# Substitutions in a minibinder against a glucose-specific EIIA domain

The target is the PTS EIIA type-1 domain of the glucose-specific EIIA component from *Oceanobacillus iheyensis*. Its binding site combines hydrophobic and polar strand residues with neighbouring loops and helices.

Target sequence: DPVFAQKMMGEGVAVKPANGEVISPVDGEVKLVFQTKHAIIVEAENNAEILIHIGLDTVNLEGEGFTAHVKDGDIVKVGDKLMSFDIATIEEKATSSITPIIISN

Starting 91-residue minibinder: SAVERMARIFLTMVDMVLKGVKDPEERKERYAFLRRMAIDGFTELFPEFMRVMKKKHGVEPKPELIEAFKNKKITEELLIDFIKLLRKLLQ

Predicted complex (target, then binder):
């Protein structure tokens, strides 16, 4: 199962990515690519704020295994690639590749 | 601001994760998850958190909380304190 685009009304979901790609679940604007690239915040057109947090305890990787494809301020559409990561690196050096997706309206 | 945005997201997560959970052992595990998410979400943003809190409310966090984010390790008690501060940040 790849990380997939999904609209949620104030609730989160956790996914286990299949291929190390994170795509945008919404049309919107990139608001924050974390310096360590383990997480990204996107604001949807309806002003919902969406956090995609790749893996658990992944801030400690300090960016190892992550590649950002967007930057703060970029306009994105559903399906645009946001981030790539090396699943093997996360599974080996972090706690889990489970990827919380949290929506705040 | 980035820290306010993350605060809104994190507080939503706190409410979602803890909703209806009454078993003490389960709550402990839920807080353990939230402790990790707080570190992951706010380590980069903690300087902005401190700056905004001081500017808006004249508040400085306890030294222990500052050390927790420096060391990337937070206790349950300190997380509870941090949650209260995040609610104040958004006022």

The binder's first helix lies against target I41, E49, L51, I102 and S104, and its second against target F34, H53, D57 and P100. All structures and binding outcomes here are computed, and none is measured.

Each variant is compared with the baseline, the best design up to that point. Residues belong to the binder unless labelled as the target's.

## T12->S

With T12->S in helix 1, binding is predicted to stay about the same. Serine gives up threonine's packing against target S104 but keeps the hydrogen bond to it, suggesting that the methyl group is dispensable. The baseline keeps T12.

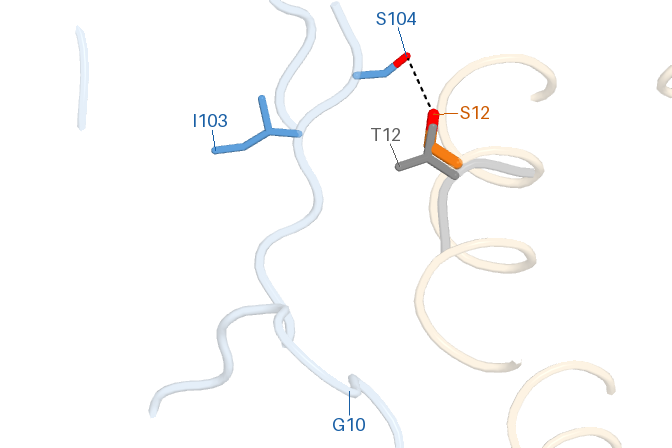
T12->S beside target G10, I103 and S104, with the old side chain gray, the new one orange and target residues blue. Dashes in these pictures mark polar contacts in a single prediction; only those that persist from model to model count as bonds in the text.

## I9->N and D40->R

When I9->N and D40->R are applied, modelled binding weakens greatly. In the baseline, I9 of helix 1 nestles among target I41, L51 and I102, while D40 of helix 2 hydrogen-bonds to target H53 and the backbone of target D57 and T58. The variant cannot be placed reliably and is discarded; either substitution could be responsible.

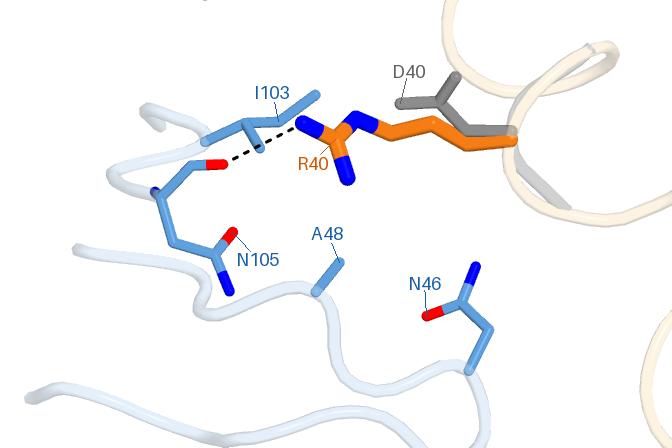
D40->R near target N46, A48, I103 and N105, with the old binder superimposed on the new pose.

## R36->H

The binder bearing R36->H in helix 2 is expected to engage the target far more tightly than the baseline. A hydrogen bond replaces the salt bridge to target D57, and nearby D40 gains a hydrogen bond to the backbone of target V59. The shorter histidine may let the helix settle better against this loop. This variant becomes the baseline.

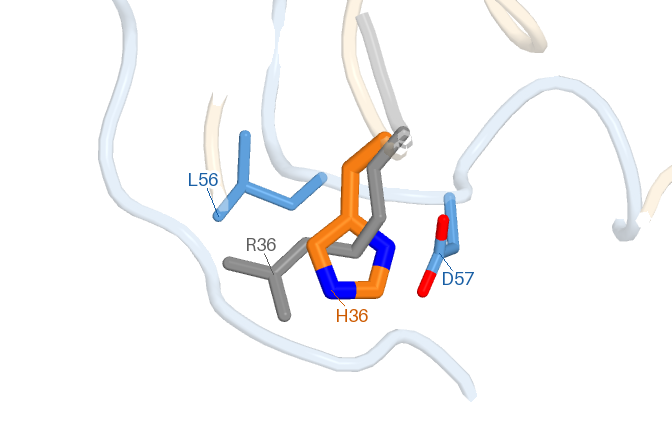
R36->H beside target L56 and D57.

## M37->F

For M37->F in helix 2, the predicted outcome is essentially unchanged affinity. Phenylalanine keeps methionine's contacts with target H53 and P100 and adds target L56, but F33 loses its packing against target L56 and P100. The two rings may compete for one surface. M37 stays.

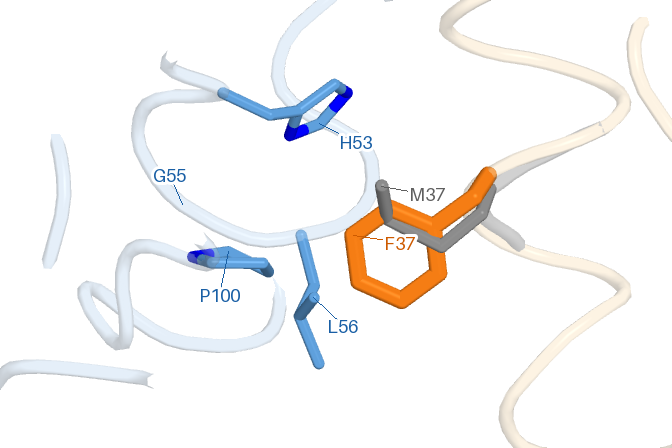
M37->F among target H53, G55, L56 and P100.

## T12->V

With T12->V, binding is predicted to be compromised. Valine is similar in size and still rests against target S104, but cannot hydrogen-bond to it. Since serine is tolerated, the missing hydroxyl is the likely cause, despite new contacts from M16 and V17. T12 is retained.

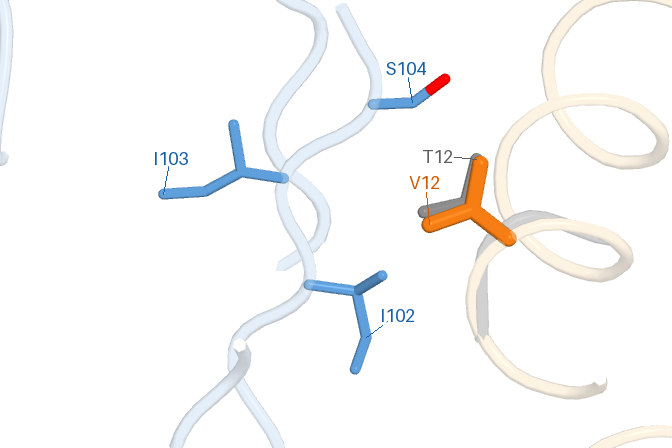
T12->V beside target I102, I103 and S104.

## F33->S

When F33->S is applied in helix 2, predicted binding weakens sharply. The baseline's ring covers target M9, L56 and P100, a hydrophobic patch that a small polar serine would presumably leave unfilled. The variant yields no dependable bound structure and is dropped.

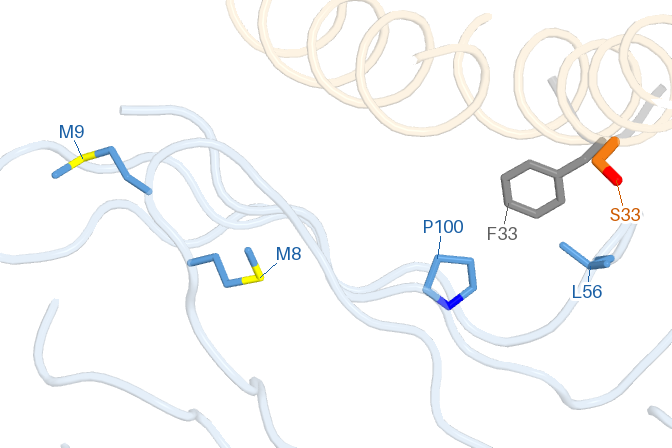
F33->S with target M8, M9, L56 and P100.

## K72->D

The binder bearing the loop substitution K72->D is expected to bind less tightly than the baseline. In the current baseline, lysine only grazes target N60 and E62; aspartate brushes target N60 alone. Repulsion from target E62 may contribute, although M6 and M16 also lose contacts. K72 stays.

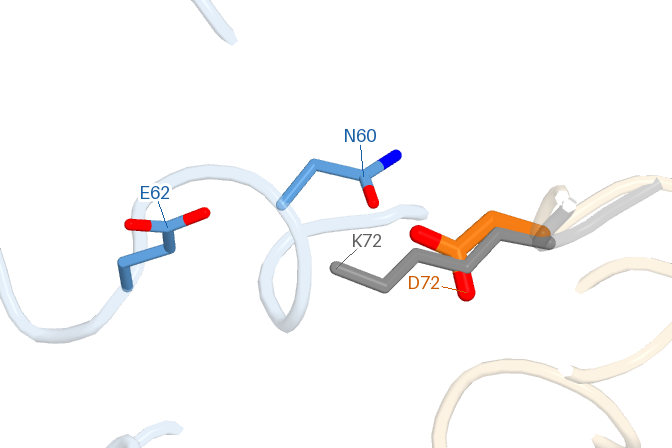
K72->D near target N60 and E62.

## R5->H and R30->L

For R5->H in helix 1 with R30->L in helix 2, the prediction is little change in affinity. H5 exchanges a salt bridge with target E49 for a hydrogen bond and removes a positive charge beside target K31. L30 loses arginine's hydrogen bond to the backbone of target K7 but lies against target V3, F4 and K7. Gains and losses may cancel, and neither substitution is kept.

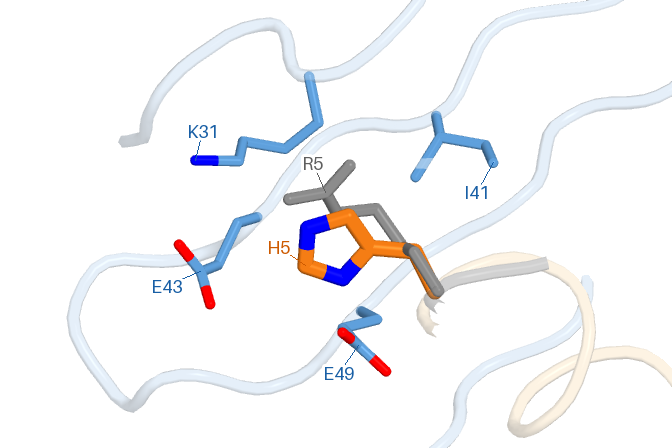
R5->H among target K31, I41, E43 and E49.

## T12->V and H36->Y

With T12->V and H36->Y together, binding is predicted to be severely compromised. The hydrogen bonds to target S104 and D57 both disappear, although tyrosine leans against target D57 and T95. The loss exceeds that of T12->V alone, suggesting that tyrosine replaces histidine poorly. The baseline stands.

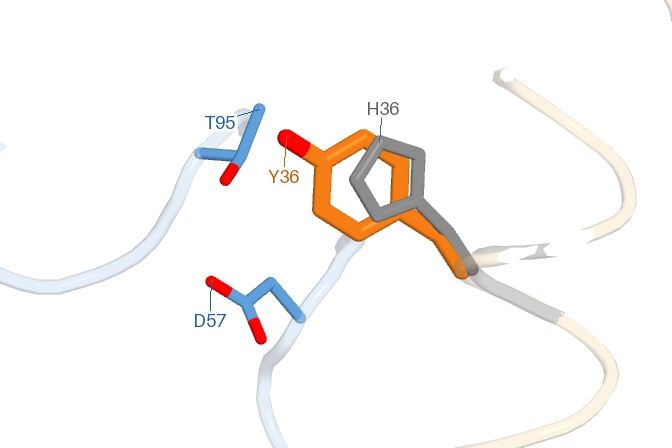
H36->Y beside target D57 and T95.

## D40->K

When D40->K is applied, computed binding weakens greatly. A positive charge might seem suited to nearby target D57, but D40 hydrogen-bonds to target H53 and the backbone of target D57, T58 and V59. Lysine is longer and its ammonium group cannot accept hydrogen bonds, so it probably breaks this network. No trustworthy pose emerges, and D40 stays.

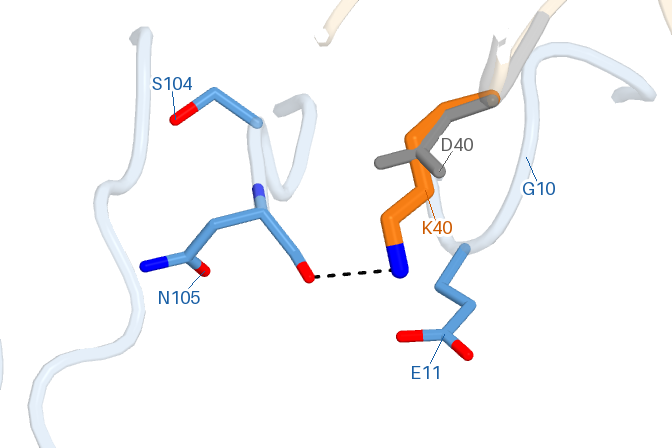
D40->K near target G10, E11, S104 and N105, with the old binder superimposed on the new pose.

## F33->L and E44->L

The binder bearing F33->L and E44->L, both in helix 2, is predicted to bind far less tightly than the baseline. The pair removes the ring over the hydrophobic patch and a glutamate that contacts target F34 and hydrogen-bonds to the backbone of target Q35. The new pose is too uncertain to interpret, and the two effects cannot be separated. Both substitutions are discarded.

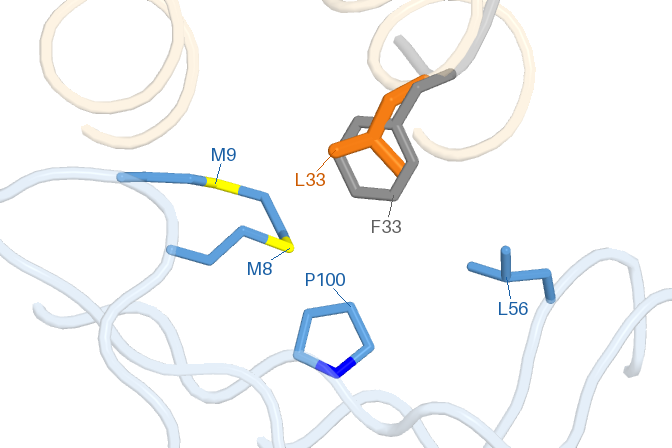
F33->L with target M8, M9, L56 and P100.

## A2->N and K72->R

For A2->N in helix 1 with K72->R in the loop, the predicted outcome is a gain of affinity. N2 rests against target L32, which alanine scarcely reaches. R72 replaces lysine's glancing contacts with a salt bridge to target E62 and hydrogen bonds to target N60 and the backbone of target V59. Either could supply the gain, and both enter the baseline.

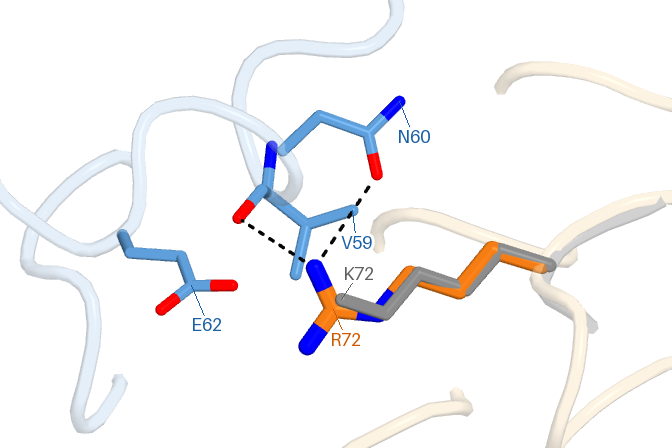
K72->R beside target V59, N60 and E62.

## H36->R

With the reversion H36->R, binding is predicted to suffer. The salt bridge to target D57 returns, but D40 loses its packing against target H38 and its hydrogen bond to the backbone of target V59. This supports the inference that histidine helps partly by positioning D40. H36 is kept.

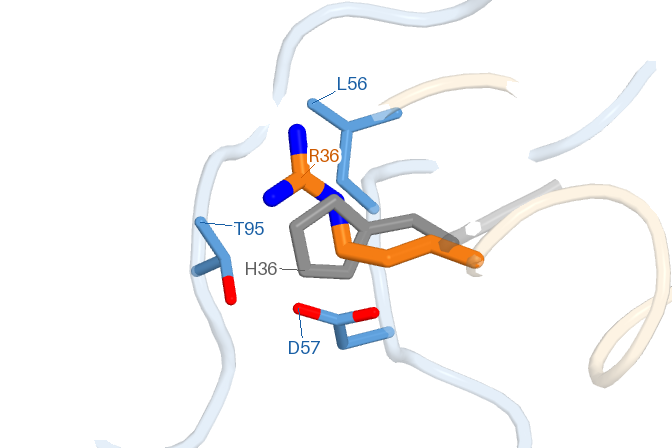
H36->R near target L56, D57 and T95.

## E44->Y and R72->Q

When E44->Y and R72->Q are applied, modelled binding persists about unchanged. Y44 loses the hydrogen bond to the backbone of target Q35 but spreads across target Q35, T36 and V59. Q72 gives up arginine's hydrogen bonds and salt bridge. The new packing may compensate, or those polar contacts may matter little. Neither substitution is adopted.

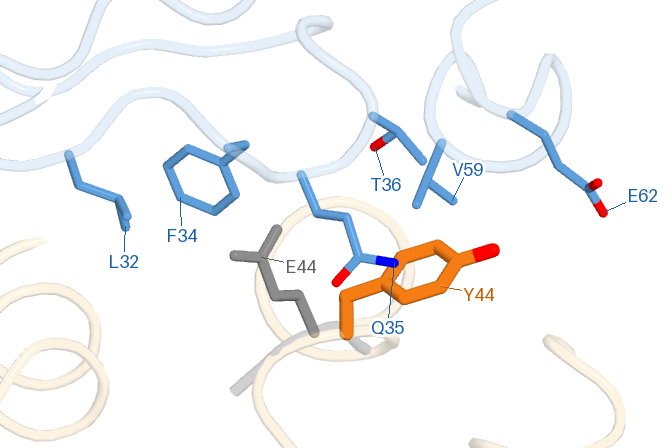
E44->Y with target L32, F34, Q35, T36, V59 and E62.

## I9->T and T12->L

The binder bearing I9->T and T12->L is expected to hold the target far less tightly than the baseline. The smaller, more polar T9 keeps target L51 and I102 but loses target I41 and E49. L12 contacts target I102 and forfeits the hydrogen bond to target S104. Both plausibly loosen helix 1, and neither is kept.

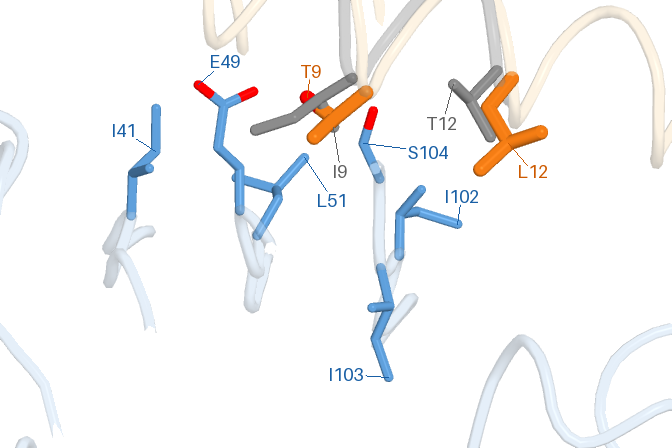
I9->T and T12->L against target I41, E49, L51, I102, I103 and S104.

## N2->A

For the reversion N2->A, the predicted outcome is a loss of affinity. Alanine hardly reaches target L32, and L45 also loses contact with that residue. Because R72 remains in place, the comparison indicates that N2 makes its own contribution, perhaps by covering this edge of the site. N2 stays.

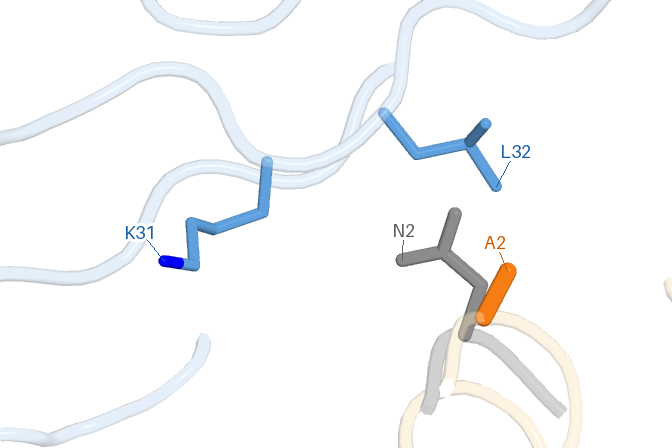
N2->A beside target K31 and L32.

## G41->T and K84->E

With G41->T in helix 2 and K84->E in helix 4, binding is predicted to improve. Glycine only skims target F34, while threonine lightly touches target F34, L51 and H53. Position 84 makes no lasting target contact in either form. These contacts do not explain the gain, and neither substitution is tested alone. Both join the baseline.

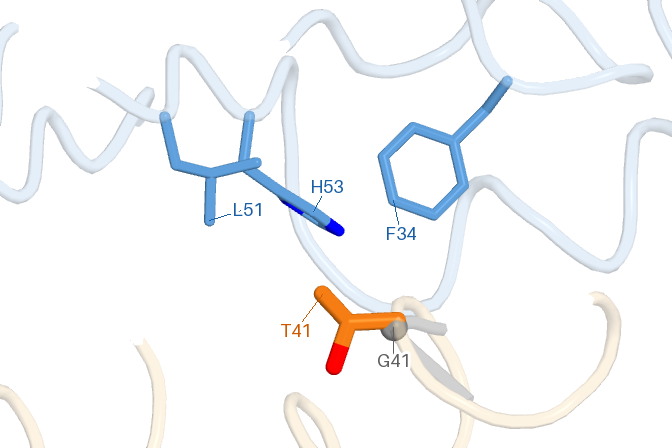
G41->T near target F34, L51 and H53.

## T12->L

When T12->L is applied alone, predicted binding weakens. Leucine touches target S104 without hydrogen-bonding to it, and M6, I9 and L45 each lose a contact. As with valine, added packing from M16 apparently cannot make up for the hydroxyl. T12 is retained.

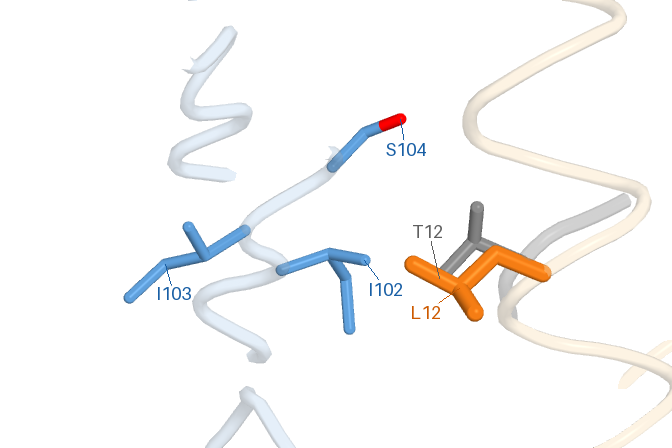
T12->L beside target I102, I103 and S104.

## The final design

The best design overall carries A2->N, R36->H, G41->T, K72->R and K84->E. It is predicted to bind far better than the starting design, and its interface is modelled with confidence.

Final sequence: SNVERMARIFLTMVDMVLKGVKDPEERKERYAFLRHMAIDTFTELFPEFMRVMKKKHGVEPKPELIEAFKNRKITEELLIDFIELLRKLLQ

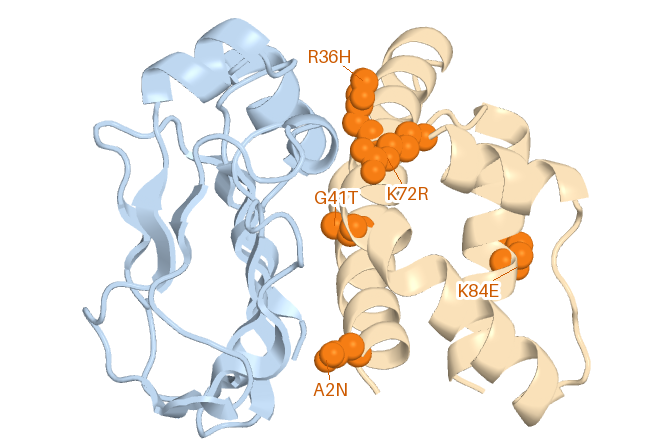
The final complex, with the target pale blue, the binder pale orange and side chains that differ from the start as orange spheres.

## What this target wants from a binder

On helix 2, the predictions favor aspartate at position 40, hydrogen-bonded to target H53 and the backbone around target D57, despite the nearby like charge. Histidine at position 36 is preferred to a salt-bridging arginine and gives the only large predicted gain. Phenylalanine at position 33 covers the hydrophobic patch around target M9, L56 and P100, while a second ring at position 37 adds no evident benefit.

On helix 1, they favor a small hydroxyl-bearing residue, threonine or serine, at position 12 opposite target S104. A hydrophobic isoleucine appears to suit position 9, although it is only ever changed alongside another residue. At the edges, asparagine is preferred to alanine at position 2. Arginine at position 72 complements target E62, but its benefit is not isolated, and T41 and E84 are supported only as a pair.

The predictions argue against a positive side chain at position 40, a small polar one at 33, valine or leucine at 12, and aspartate at 72. Polar residues at position 9 and tyrosine at 36 are probably also best avoided.